A nanobody against a bacterial RidA family protein, one mutant at a time

Our target is a RidA family protein from bacteria, and our binder is a nanobody, with each chain numbered sequentially as shown.

Target: MSKEHFNPPSLFQSLAHGFSQAVSSGPGRTVYISGQTAWNAEREIVGGNDLERQTHEAFRNLKTAIEEARGTIDDIVAIRIYVVNYDSKAGSIVGKVLRQYFNAPKPPASTWVGVQALASPDFLIEIEAVAVIE
Starting nanobody: QVQLQESGGGLVQAGGSLRLSCAASGNIIGKGYSGWYRQAPGKEREFVASIDDDGRIAYADSVKGRFTISRDNAKNTVYLQMNSLKPEDTAVYYCAVIILEEDEPFMSDEYWGQGTQVTVSS

Every structure and every effect I describe is computed, judged from modelled interfaces and not from any experiment.

1. The first mutant has isoleucine in place of Arg56 and asparagine in place of Asp103. Together, these changes within the binding region are predicted to disfavor binding to the target. In the start, the Arg56 side chain hydrogen-bonds to the backbone of target Arg99 and Gln100, while the backbone of Asp103 bonds to target Ser88. Neither new residue can be placed reliably in the model. Isoleucine cannot replace arginine's side-chain hydrogen bonds, which may contribute, but the pair cannot be separated. The start remains our reference.

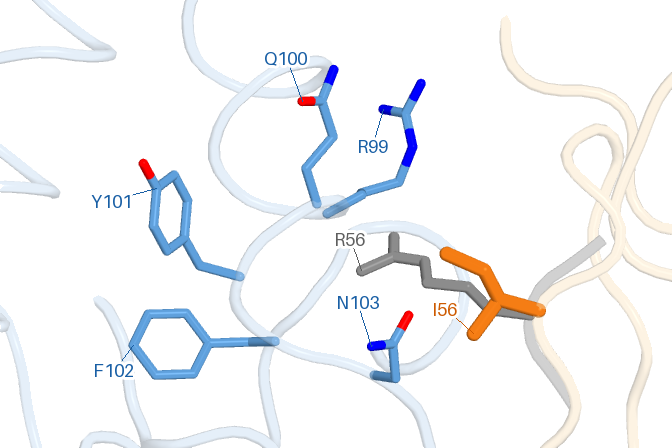
Isoleucine in place of Arg56, near target Arg99, Gln100, Tyr101, Phe102 and Asn103; the old side chain is gray, the new one orange and the target's residues blue. Dashes in these pictures mark polar contacts in a single prediction; the text goes by what most predictions agree on, which may be fewer bonds.

2. Next, asparagine in place of Asp52 and glutamate in place of Asp54. Benchmarked against the start, this mutant is predicted to rank higher for binding. Neither aspartate has a steady target contact. Asn52 now hydrogen-bonds through its side chain to the backbone of target Arg99 and lies against target Asn103. Glu54 reaches Lys96, Arg99 and Gln100, with a hydrogen bond to Gln100. My inference is that the longer acidic side chain suits this basic patch. Both changes are carried forward.

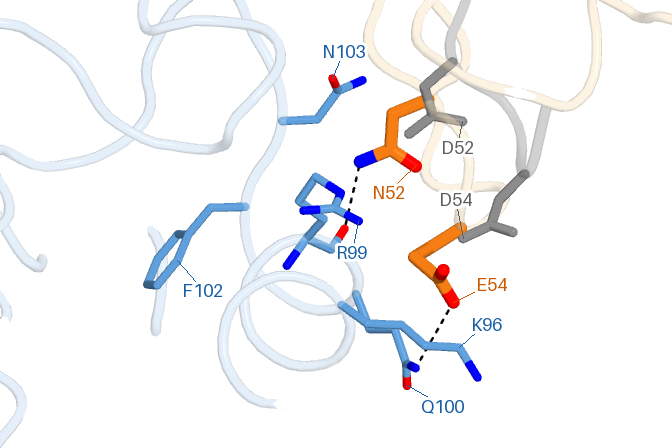
Asparagine in place of Asp52 and glutamate in place of Asp54, with target Lys96, Arg99, Gln100, Phe102 and Asn103.

3. Now histidine in place of Leu100 and tyrosine in place of Phe106. Engagement of the target by this mutant is predicted to wane. His100 keeps leucine's contacts with target Ala16, His17 and Arg99, and even adds hydrogen bonds to His17 and the Ala16 backbone. Tyr106, however, keeps only Phe19, where phenylalanine also met His17 and Trp112. Added polarity in a largely hydrophobic area may be the cost, though we can't say at which position. Neither change is kept.

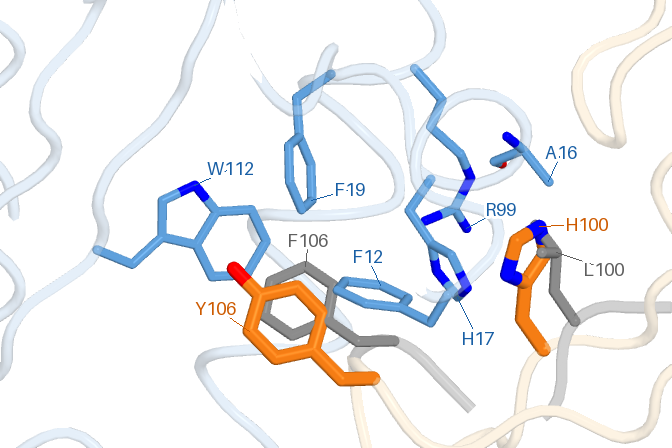
Histidine in place of Leu100 and tyrosine in place of Phe106, with target Phe12, Ala16, His17, Phe19, Arg99 and Trp112.

4. Here we have glycine in place of Ala58 and asparagine in place of Asp103. Our calculations indicate that the pair favors complex formation with the target. Gly58 grazes target Asn103, Ala104 and Pro105, just as alanine did. At binder position 103, aspartate makes only light contact with Ser88 and Ser92; asparagine's backbone hydrogen-bonds to Ser88. That bond may help, but it isn't made by the new side chain, and neither change is isolated. Both join the best design so far.

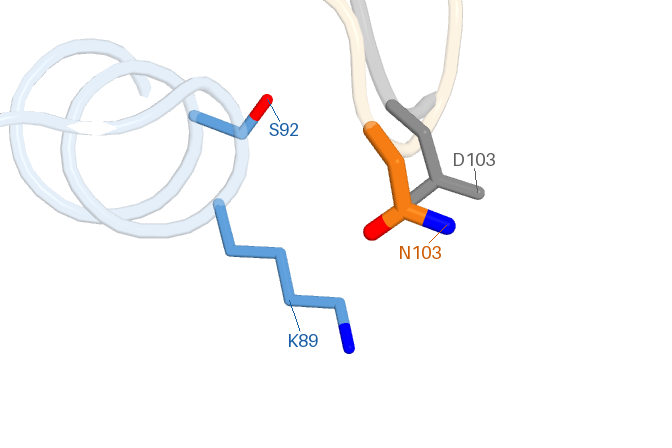
Asparagine in place of the binder's Asp103, with target Lys89 and Ser92.

5. This mutant carries leucine in place of Tyr59 and tryptophan in place of Phe106. These changes are predicted to have a roughly neutral influence on binding to the target. Leu59 touches Pro105 as lightly as tyrosine did. Trp106 keeps His17, Phe19 and Trp112 and adds Phe12, as a larger aromatic plausibly could. Elsewhere, Ser50 loses its hydrogen bond to target Asn103, while the backbone of Ile57 gains one, so gains and losses may cancel. The best design so far is unchanged.

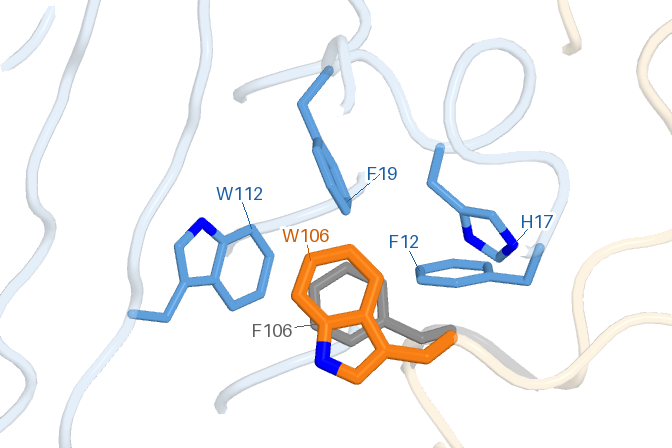
Tryptophan in place of Phe106, with target Phe12, His17, Phe19 and Trp112.

6. Consider histidine in place of Tyr33 and lysine in place of Glu54. Against the best design so far, this mutant is predicted to rank about equally for binding. His33 keeps Ala16 but loses Ala104. Lys54 still lies along Lys96, Arg99 and Gln100, without glutamate's hydrogen bond to Gln100. Putting a positive charge beside two basic residues ought to hurt, so the contacts don't really explain the tie. We carry neither change forward.

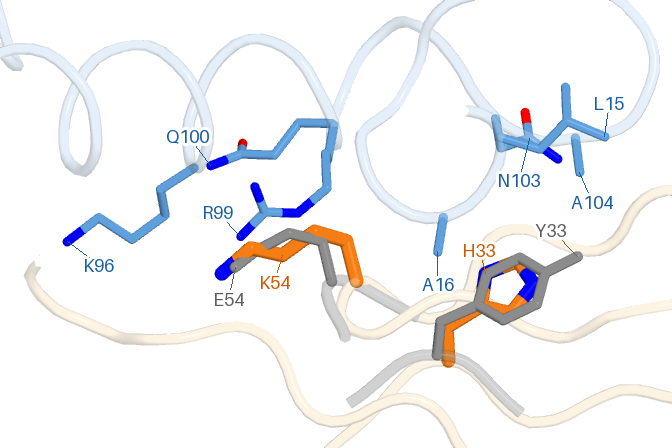
Histidine in place of Tyr33 and lysine in place of Glu54, with target Leu15, Ala16, Lys96, Arg99, Gln100, Asn103 and Ala104.

7. Proline goes in place of Glu54, and tyrosine in place of Ser108. Predicted engagement of the target persists essentially unchanged. Pro54 retains Arg99 and Gln100 but loses Lys96 and the hydrogen bond to Gln100. Ser108 only brushes His17, whereas Tyr108 rests against Gln13 and hydrogen-bonds to its backbone. The larger, polar tyrosine may compensate for what proline gives up. The reference design stays put.

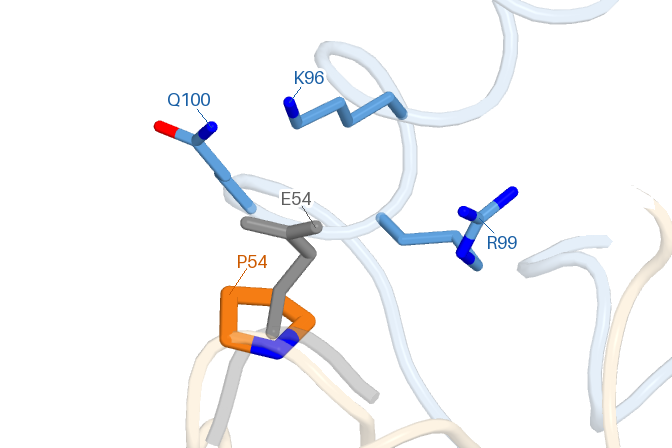
Proline in place of Glu54, with target Lys96, Arg99 and Gln100.

8. Arginine in place of Ser50, aspartate in place of Gly58. Our calculations indicate that this pair strongly disfavors complex formation with the target. Ser50 hydrogen-bonds to target Asn103, and Gly58 sits lightly beside Asn103, Ala104 and Pro105. Neither replacement has a dependable modelled position. Both are bulkier and charged, so crowding is a reasonable inference, but we can't divide the loss between them. Both are dropped.

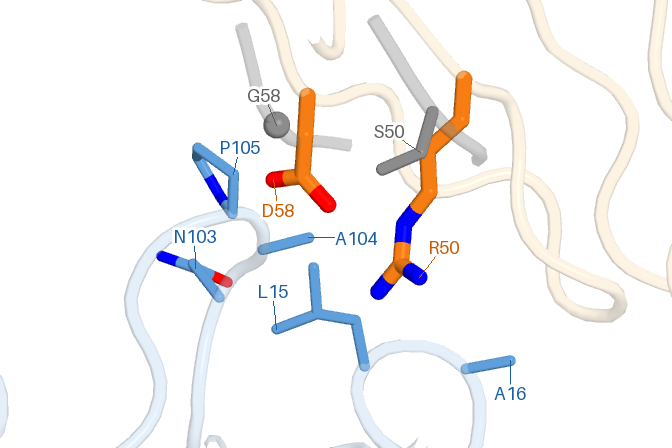
Arginine in place of Ser50 and aspartate in place of Gly58, with target Leu15, Ala16, Asn103, Ala104 and Pro105.

9. In this mutant, glutamate stands in place of Arg56 and asparagine in place of Ser108. The predicted influence on binding to the target is close to neutral. Arg56 bonds through its side chain to the backbone of Gln100 and Tyr101, and through its own backbone to target Asn103. Glu56 keeps only a packing contact with Asn103. Meanwhile, Asn108 gains contact and a hydrogen bond with His17, which may offset part of the loss. We return to the same best design.

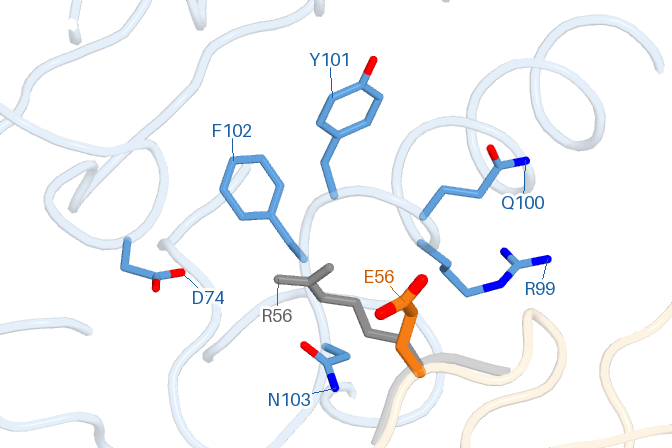
Glutamate in place of Arg56, with target Asp74, Arg99, Gln100, Tyr101, Phe102 and Asn103.

10. Tryptophan in place of Phe106 returns, now with histidine in place of Ser108. Benchmarked against the best design so far, the mutant is predicted to rank about equally for binding. Trp106 again adds Phe12 to the phenylalanine's contacts. His108 meets Gln13 and His17, with a hydrogen bond to His17. More contacts, then, without a predicted gain, and the model doesn't show why. Neither change is adopted.

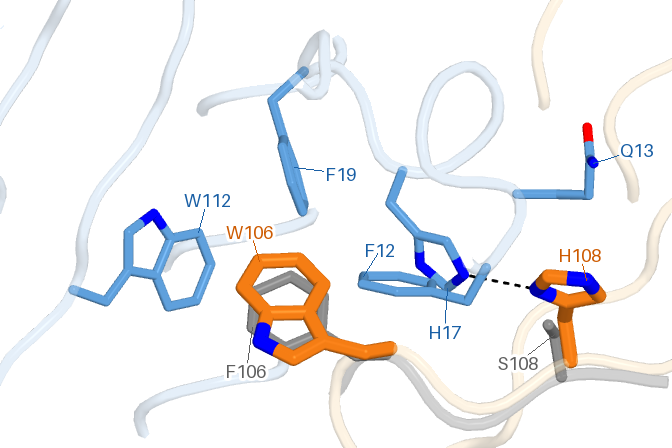
Tryptophan in place of Phe106 and histidine in place of Ser108, with target Phe12, Gln13, His17, Phe19 and Trp112.

11. We now pair isoleucine in place of Arg56 with alanine in place of Pro105. Engagement of the target is predicted to persist about unchanged. Ile56 gives up arginine's hydrogen bonds but lies against Gln100 and target Asn103. Ala105 keeps Gly91 and loses Ser88, as a smaller side chain might. Binder residues Glu110 and Trp112 gain contact with Gln13, which may balance the losses. The best design so far still stands.

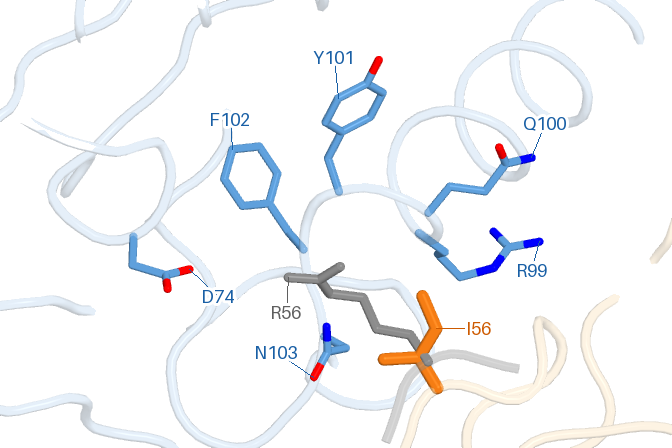
Isoleucine in place of Arg56, with target Asp74, Arg99, Gln100, Tyr101, Phe102 and Asn103.

12. Two aromatics this time: tyrosine in place of Ser50 and phenylalanine in place of Glu54. Our calculations indicate that they strongly disfavor complex formation with the target. Tyr50 does gain contact with Ala104 and a hydrogen bond to its backbone, but serine's bond to Asn103 goes. Phe54 keeps Lys96 and Gln100 while losing Arg99. Nearby, Tyr33 and Phe47 lose Ala104, and Asn52 loses its bond to the Arg99 backbone. Added bulk may disturb these neighbors, but the two changes remain entangled. Neither is kept.

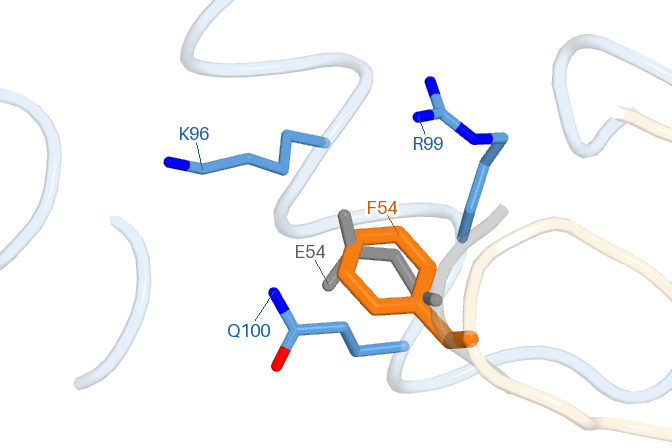
Phenylalanine in place of Glu54, with target Lys96, Arg99 and Gln100.

13. Threonine in place of Asp53, alanine in place of Pro105. Within the binding region, this combination is predicted to favor binding to the target. Asp53 forms a salt bridge with Arg99; Thr53 merely grazes it. Ala105 again keeps Gly91 but not Ser88. In return, Phe47 gains Leu15, Glu44 gains Pro9, and Asn52 hydrogen-bonds to target Asn103. Removing one of two adjacent acidic side chains may ease repulsion within the binder, but neither change is isolated. Both are carried forward.

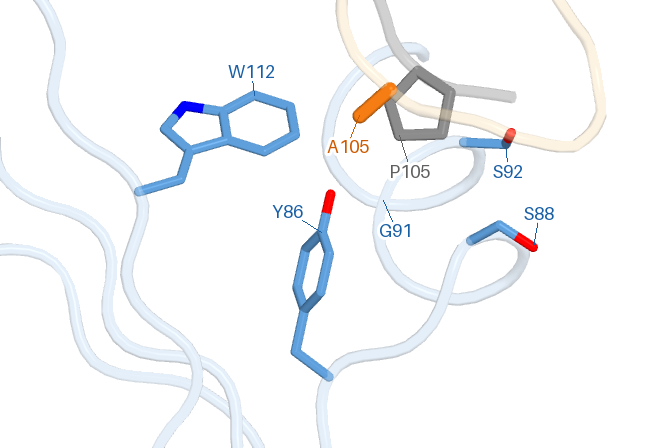
Alanine in place of Pro105, with target Tyr86, Ser88, Gly91, Ser92 and Trp112.

14. Next come leucine in place of Ile57 and leucine in place of Phe106. Against the new best design, this mutant is predicted to rank about equally for binding. Leu57 preserves the backbone hydrogen bond to target Asn103. Leu106 keeps His17 and Phe19 but loses Trp112, and Glu54 loses its salt bridge with Arg99. Leucine remains hydrophobic, which may be enough at position 106. We keep the isoleucine and phenylalanine.

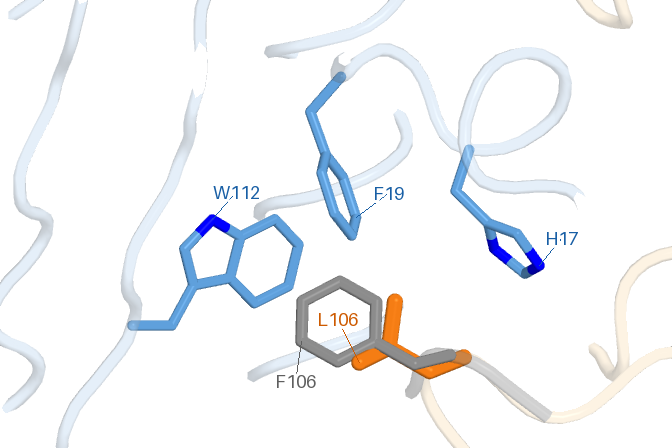
Leucine in place of Phe106, with target His17, Phe19 and Trp112.

15. Aspartate goes in place of both Asn52 and Glu54. Engagement of the target is predicted to wane. Asn52 bonds to the Arg99 backbone and to target Asn103; Glu54 contacts Lys96 and Gln100 and forms a salt bridge with Arg99. Both aspartates lose steady contact. At position 54 the charge is the same but the side chain is shorter, so reach probably matters. The pair is rejected together.

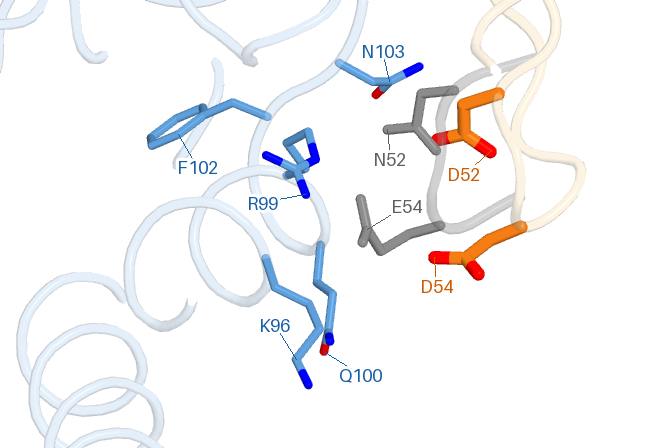
Aspartate in place of Asn52 and aspartate in place of Glu54, with target Lys96, Arg99, Gln100, Phe102 and Asn103.

16. Finally, isoleucine in place of Arg56 with leucine in place of Phe106. Our calculations indicate that this pair is about neutral toward complex formation with the target. Ile56 trades a hydrogen bond to the Gln100 backbone for contact with the Gln100 side of the site, and keeps Asn103. Leu106 keeps His17 and Phe19 without Trp112. Retained hydrophobic contact may soften both losses. Neither change enters the design.

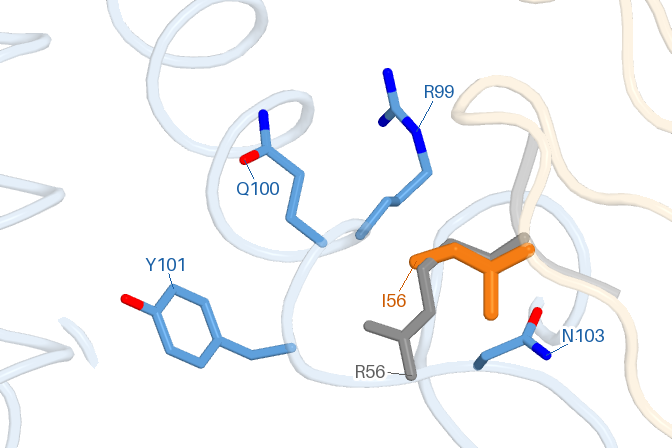
Isoleucine in place of Arg56, with target Arg99, Gln100, Tyr101 and Asn103.

The overall best is therefore the design from mutant 13, predicted to be far better than the start, with moderate confidence in its modelled interface. It carries Asn52, Thr53, Glu54, Gly58, Asn103 and Ala105.

Final nanobody: QVQLQESGGGLVQAGGSLRLSCAASGNIIGKGYSGWYRQAPGKEREFVASINTEGRIGYADSVKGRFTISRDNAKNTVYLQMNSLKPEDTAVYYCAVIILEENEAFMSDEYWGQGTQVTVSS

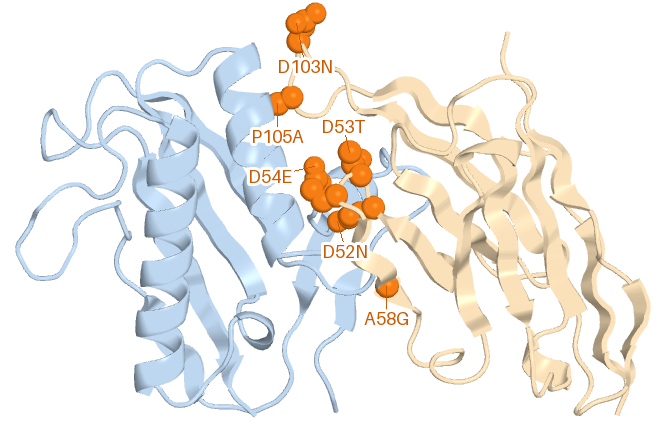
The whole final complex, with the target pale blue, the binder pale orange and the side chains that differ from the start as orange spheres.

So what does this target want from a binder? The predictions favor asparagine at 52 and glutamate at 54, facing Lys96, Arg99, Gln100 and Asn103. Aspartate at both falls short, although lysine or proline at 54 also holds level in pairs. Keep 50 and 58 small: the pairs with bulky residues there fare far worse. Position 106 wants a hydrophobic side chain against His17 and Phe19; phenylalanine, tryptophan and leucine all serve, while tyrosine appears only in a losing pair. Leucine at 100 is the safer choice for the same reason. Positions 56 and 108 look tolerant, though isoleucine at 56 also sits in one losing pair. Asparagine at 103 and alanine at 105 each appear in a favorable pair, but neither has proved itself alone. Phe47, beside Ala104 and Pro105, and Asp61, paired with Lys106, also support the modelled interface, but were never varied.